Researcher: A binder has to cover greasy side chains while finding partners for the polar groups it takes out of water. That is the problem on this largely helical surface of flavin reductase from a Micromonospora species, and the binder is a nanobody.

Target sequence: MPRYRPHVAARPSWRCRVCGAAWPCSPARLALLGEYRENRTGLLIYLGTLMYEATVDLAELNGQVVPDGLADRFLNWARAR

Starting nanobody, numbered sequentially along the chain: DVQLVESGGGLVQAGGSLRLSCAASGFTFSRSTMYWGRQAPGKGREWVSGIVPGGLVTAYASSVKGRFTISRDNAKNTLYLQMNNLKPEDTALYYCVKDKDRAHHPFFLSDDSAYWGQGTQVTVSS

Predicted starting complex, target first:
């Protein structure tokens, strides 16, 4: 069995605790699509909730400047396609 | 202490409109994902609509999509549900719902996963 750790976000950086990439990283996205494969609406509400939390955290880390592209990072990959 | 107090229910004819309100206290409303749920006579509780903090993402059950609009006013700690083109099958006790703090899966709420208000009755006559 390969060693496996869940790819979850560290707060407040929102980097993956396993791979260090901006969360949701590719493994996290695949896991979420699998977990929510019959509940896309639930996935979007969950990701929208996390995007808001990340918006607050990342703005505080970045001098109250919200990073660009949070919708693409958190939501748009999970919409249809 | 989480408190959720719904109002705005009543008796209305089919095709009519109502606006429900939920006054929230005892938590940071502006940082919380909020929902409306309902319970029709002889049925279990069902999810109706949800809105994330900031309002950028909203979601609706298929039975109400296009007719109901969820919104929030963080300055007033108030959640709203605008219900248009009401149908007899919308008759239910409508609940304001807050997800519990430990949950990052706010969809398909249960009694163990959420705080529910007392409800406000909506009755749609034909």
């Amino acid at each position: 069995m390969p060693r496996y750790r869940p790819h979850v976000a560290a707060r407040p950086s929102w980097r993956c605790r396993v791979c260090g990439a901006a969360w949701p990283c590719s493994p996290a996205r695949l896991a979420l699509l699998g977990e929510y494969r019959e509940n896309r609406t639930g996935l979007l509400i969950y990701l929208g909730t996390l995007m808001y939390e990340a918006t607050v955290d990342l703005a505080e880390l970045n001098g109250q400047v919200v990073p660009d592209g949070l919708a693409d990072r958190f939501l748009n990959w999970a919409r249809a396609r | 202490d989480v408190q959720l107090v719904e109002s705005g229910g009543g008796l209305v004819q089919a095709g009519g409109s109502l606006r429900l309100s939920c006054a929230a206290s005892g938590f940071t409303f502006s940082r919380s994902t909020m929902y409306w749920g309902r319970q029709a006579p002889g049925k279990g509780r069902e999810w109706v609509s949800g809105i994330v903090p900031g309002g950028l993402v909203t979601a609706y059950a298929s039975s109400v999509k296009g007719r109901f609009t969820i919104s929030r006013d963080n300055a007033k700690n108030t959640l709203y549900l605008q219900m248009n083109n009401l149908k007899p099958e919308d008759t239910a006790l409508y609940y304001c719902v807050k997800d519990k703090d430990r949950a990052h899966h706010p969809f398909f709420l249960s009694d163990d996963s959420a705080y529910w208000g007392q409800g406000t009755q909506v009755t749609v006559s034909s």

How does it sit on the target?

Modeller: It has no reliably predicted placement. All structures and binding effects here are computed, not measured.

Researcher: The first round pairs T33N in the binder's CDR1 loop with F108A in CDR3. What happens?

Modeller: The pair is predicted to be damaging. It adds an amide and removes an aromatic ring, but neither version docks convincingly, so contacts cannot explain the decline.

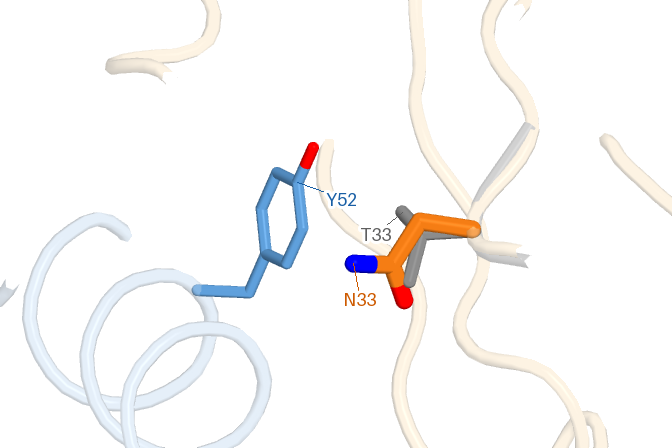
T33N near target Tyr52, with the old binder laid onto the new pose; close-ups show old side chains gray, new ones orange and target residues blue. The close-ups each come from a single predicted structure, whose polar contacts are dashed; the text goes by what most predictions agree on, which may be fewer bonds.

Researcher: What about H104F and H105N, both in CDR3?

Modeller: These are also predicted to be damaging. Neighbouring histidines give way to a nonpolar ring and an amide, and the placement stays uncertain.

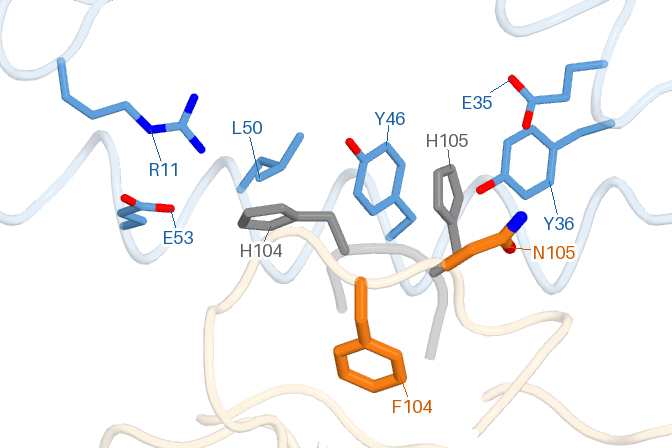
H104F and H105N with target Glu35, Tyr36, Tyr46 and Glu53.

Researcher: And G50W and P53Y in CDR2, with H105D?

Modeller: They are predicted to be damaging as well. Added aromatic bulk and a negative charge produce no dependable interface to interpret.

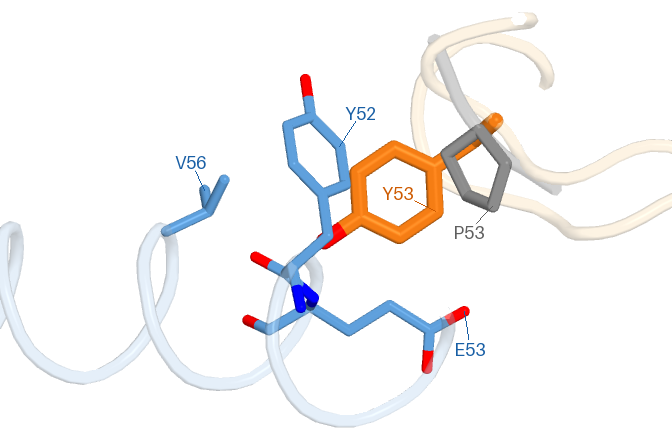
P53Y near target Tyr52, Glu53 and Val56, with the old binder laid onto the new pose.

Researcher: How do G50Q and, in CDR3, F107K fare?

Modeller: Together they are predicted to be damaging. Both bring long polar side chains, and the nanobody still has no settled position.

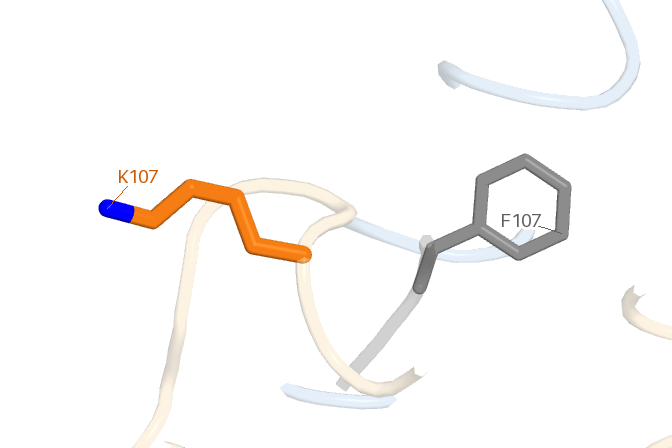
F107K, with the old binder laid onto the new pose and no target residue close enough to draw.

Researcher: What of T33S, V57F and H105F, one in each loop?

Modeller: This set is predicted to be damaging, leaving the start as the best design so far. The extra phenylalanines offer hydrophobic surface, but no trustworthy contacts emerge.

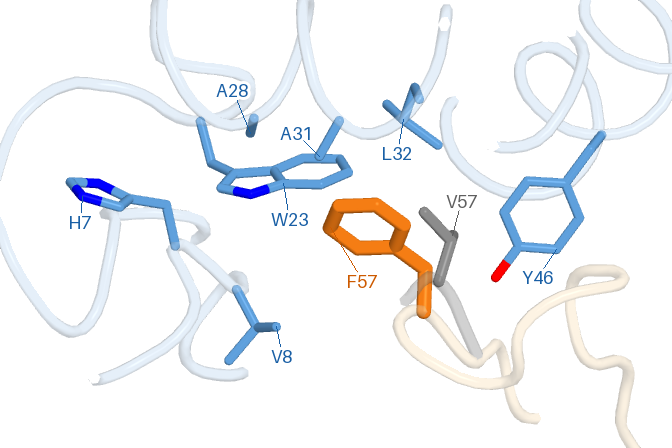
V57F near target Trp23, Leu32 and Tyr46, with the old binder laid onto the new pose.

Researcher: What follows from V52T in CDR2, with R102H and H104R in CDR3?

Modeller: They are predicted to be strongly advantageous, and all are carried forward. A defined interface appears. Binder Thr52, similar in size to valine but with a hydroxyl, rests against target Ile45 and Gly48. Binder His102 lies against target Thr49 and Glu53.

Binder Arg104 forms a salt bridge with target Glu35, a backbone hydrogen bond with Tyr36 and a hydrogen bond with Tyr46, which it also leans on. Arginine's reach and flat, positive tip suit an acid flanked by tyrosines. That suggests an anchor, although the gain belongs to the three substitutions together.

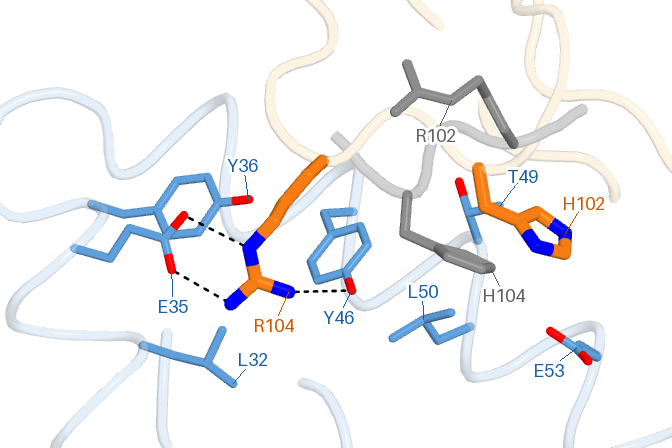
H104R and R102H with target Glu35, Tyr36, Tyr46, Thr49 and Glu53.

Researcher: From there, what do R31N in CDR1 and P53L do?

Modeller: They are predicted to be severely damaging. Binder Arg31 and Pro53 both lie against target Tyr52 beforehand, and afterwards no reliable placement remains. Asparagine may be too short to reach the ring, or leucine may loosen a loop that proline holds in shape.

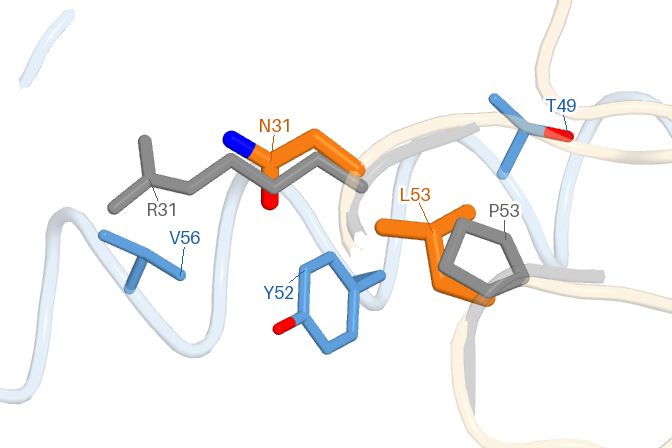
P53L and R31N near target Thr49, Tyr52 and Val56, laid onto the earlier design's pose.

Researcher: And R31S with R104L?

Modeller: That pair is predicted to be very damaging, and the docking becomes uncertain. Serine has little of arginine's reach toward target Tyr52, while leucine cannot supply the charge or side-chain hydrogen bonds that suit target Glu35 and Tyr46. Either loss could be responsible.

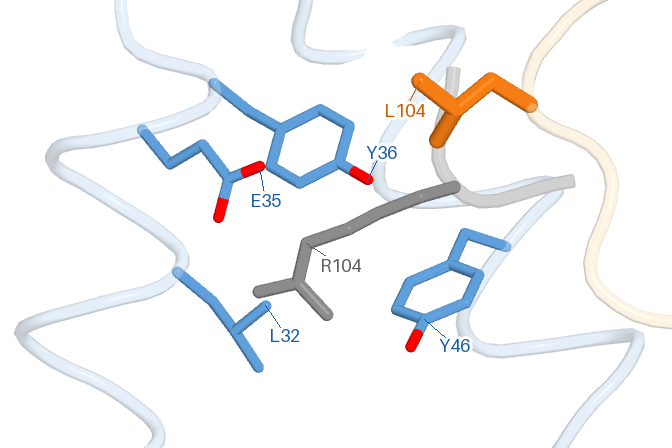
R104L near target Glu35, Tyr36 and Tyr46, laid onto the earlier design's pose.

Researcher: Within CDR2, how about P53F and L56I?

Modeller: The predicted effect is heavily damaging. Binder Pro53 meets target Tyr52, and binder Leu56 nestles against target Met51 and Leu75, but the variant has no clear placement. Both replacements are hydrophobic, so shape may be the issue: phenylalanine is bulkier, and isoleucine branches closer to the backbone.

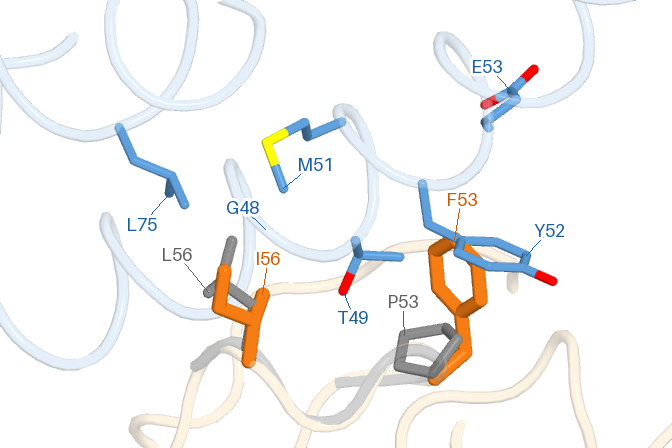
L56I and P53F near target Met51, Tyr52 and Leu75, laid onto the earlier design's pose.

Researcher: What happens with L56Y and, in CDR3, P106I?

Modeller: These are predicted to be advantageous, giving a new best design so far. Binder Tyr56 keeps leucine's contact with target Met51 and trades Leu75 for Tyr52, plausible company for a broad aromatic ring. Binder Ile106 touches target Gly42 and Ile45, as proline does.

Elsewhere, binder framework residue Trp47 gains target Thr41, and binder Thr52 gains Thr49. Binder His102 loses its packing with target Thr49 and Glu53, and binder His105 loses Glu35. With so much shifting, neither substitution can take sole credit.

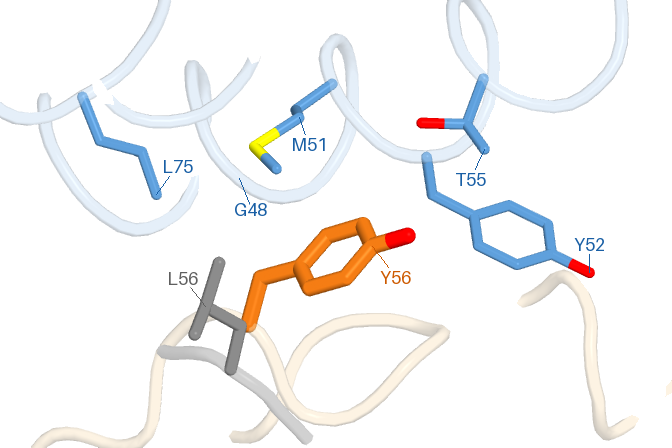
L56Y with target Met51, Tyr52, Thr55 and Leu75.

Researcher: Then T52P and G54T, both in CDR2?

Modeller: They are predicted to be highly damaging, leaving no dependable interface. Binder Thr52 fits against target Ile45, Gly48 and Thr49, while binder Gly54 only grazes target Tyr52. Proline removes a hydroxyl and constrains the backbone, and threonine adds bulk where glycine has none, so either might distort the loop.

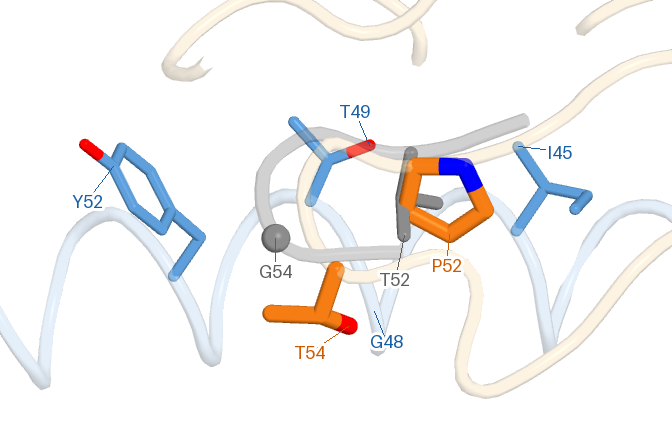
T52P and G54T with target Ile45, Gly48, Thr49 and Tyr52.

Researcher: How about S30Q in CDR1 and I51T in CDR2?

Modeller: The pair is predicted to be advantageous and joins the best design so far. Binder Gln30 only brushes target Tyr52, like the serine before it, and position 51 has no persistent target contact with either side chain. Binder Tyr56, however, gains a backbone hydrogen bond with target Arg79. A subtle loop adjustment is possible, but the substituted residues' own contacts do not explain the gain.

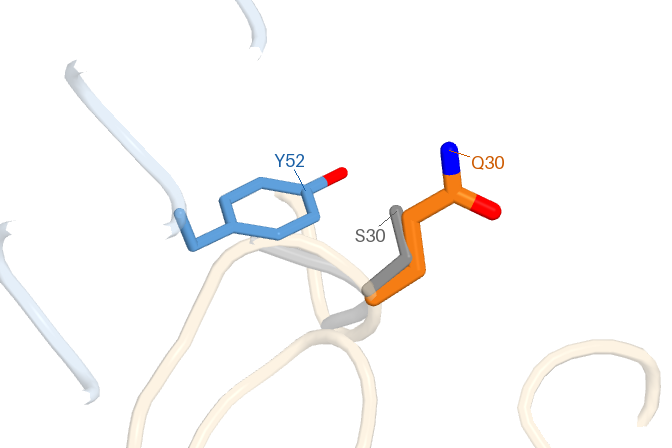
S30Q with target Tyr52.

Researcher: What do Y56D and R104D give?

Modeller: A result predicted to be severely damaging, with no credible placement. Aspartate at 56 gives up the ring that covers target Met51 and Tyr52. At 104 it reverses the charge facing target Glu35, probably turning attraction into repulsion.

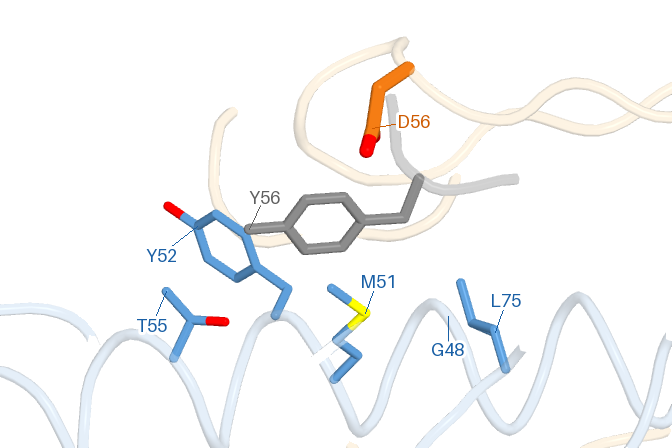
Y56D near target Met51, Tyr52 and Leu75, laid onto the earlier design's pose.

Researcher: And Y35R in CDR1 together with Y56R?

Modeller: These are predicted to be very damaging, and the interface is no longer defined. Binder Tyr35 only skims target Ile45, whereas binder Tyr56 sits against target Met51 and Tyr52. Charge may be unwelcome beside these largely nonpolar groups, though replacing Tyr35 could also disturb the nanobody itself.

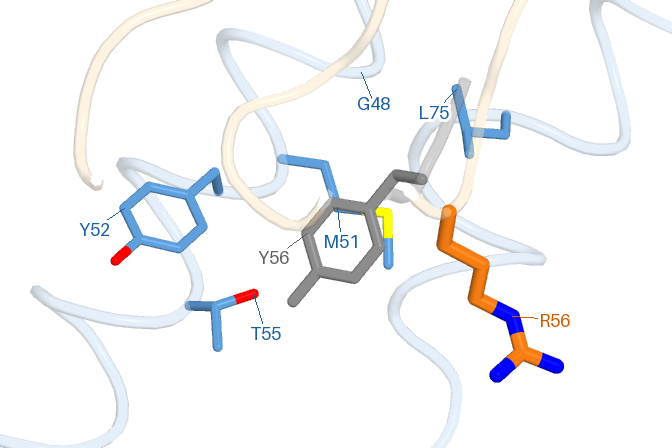
Y56R near target Met51, Tyr52 and Leu75, laid onto the earlier design's pose.

Researcher: What about Y56G with R104Y?

Modeller: The combination is predicted to be strongly damaging, with the docking again uncertain. Glycine leaves no side chain to cover target Met51 and Tyr52. Tyrosine at 104 can hydrogen-bond, but cannot replace arginine's salt bridge with target Glu35.

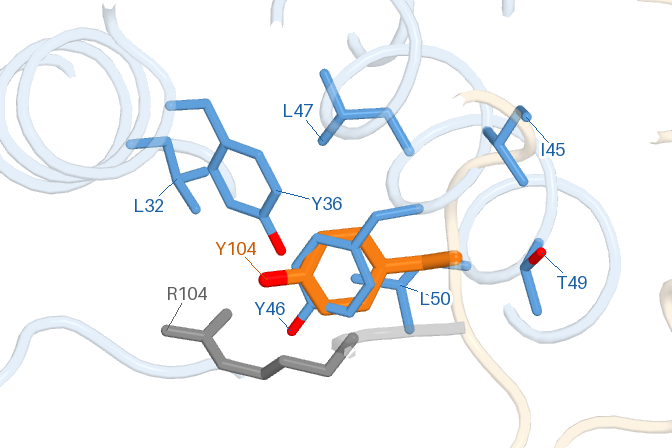
R104Y near target Tyr36, Tyr46 and Leu50, laid onto the earlier design's pose.

Researcher: Suppose Y56G and R104Y come with H102R?

Modeller: That too is predicted to be highly damaging. In the best design so far, binder His102 touches target Leu50 and hydrogen-bonds to Glu53. Arginine could in principle pair with that acid, yet no reliable placement returns. Since the other two substitutions are already predicted to do heavy harm, this says little about position 102.

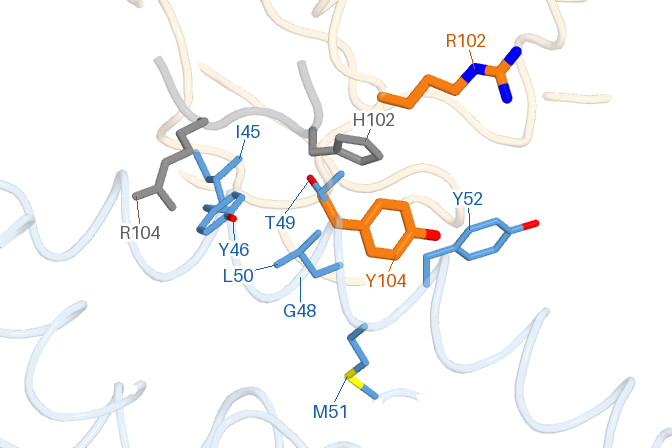
R104Y and H102R near target Tyr46, Thr49 and Leu50, laid onto the earlier design's pose.

Researcher: And Y56N with F107Y in CDR3?

Modeller: They are predicted to be severely damaging, and the placement becomes unreliable. Asparagine offers target Met51 and Tyr52 a small polar group in place of a ring. Binder Phe107 rests against target Asn39, where an added hydroxyl might not fit. The two effects cannot be separated.

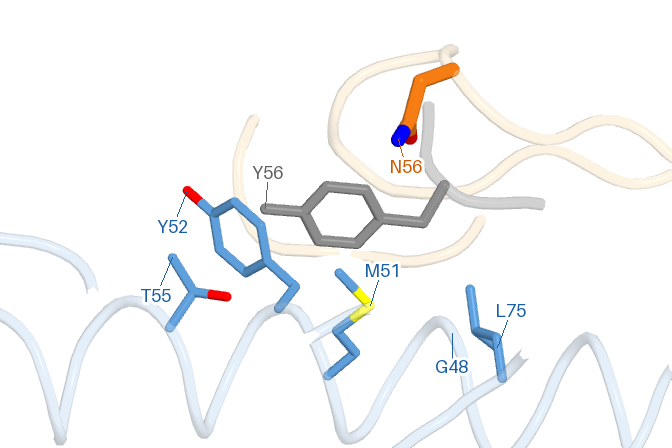
Y56N near target Met51, Tyr52 and Leu75, laid onto the earlier design's pose.

Researcher: Which design comes out best overall?

Modeller: The one carrying S30Q, I51T, V52T, L56Y, R102H, H104R and P106I. It is predicted to be strongly advantageous relative to the start, with a confidently modelled interface.

Final sequence: DVQLVESGGGLVQAGGSLRLSCAASGFTFQRSTMYWGRQAPGKGREWVSGTTPGGYVTAYASSVKGRFTISRDNAKNTLYLQMNNLKPEDTALYYCVKDKDHARHIFFLSDDSAYWGQGTQVTVSS

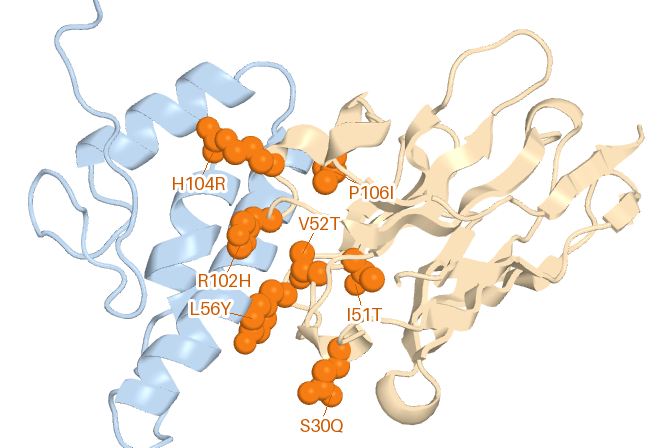
The final complex, with the target pale blue, the binder pale orange and side chains that differ from the start as orange spheres.

Researcher: What does this target want from a binder?

Modeller: The predictions favor close packing along the helical stretch from target Thr41 to Glu53, with polar partners at selected points. Binder Trp47, Thr52, Val57 and Ile106 surround target Ile45 with largely nonpolar surface, and Val57 also reaches target Leu44 and Leu75. Target Thr49 makes a hydrogen bond with binder Thr33 and touches the binder's small Ala103. Target Tyr52 is covered by binder Arg31, Pro53 and Tyr56, the last of which also meets target Met51 and Arg79.

In CDR3, they favor a long, positive hydrogen-bond donor at 104, arginine, facing target Glu35, Tyr36 and Tyr46. Binder His102 provides a polar ring for target Leu50 and Glu53, and binder Phe107 an aromatic face for target Asn39.

They disfavor replacing binder Arg104 with neutral or acidic residues, putting glycine or small polar or charged side chains at 56, and disturbing the shape of CDR2 at 52 to 54. Every round combines substitutions, so these preferences for single positions remain inferences.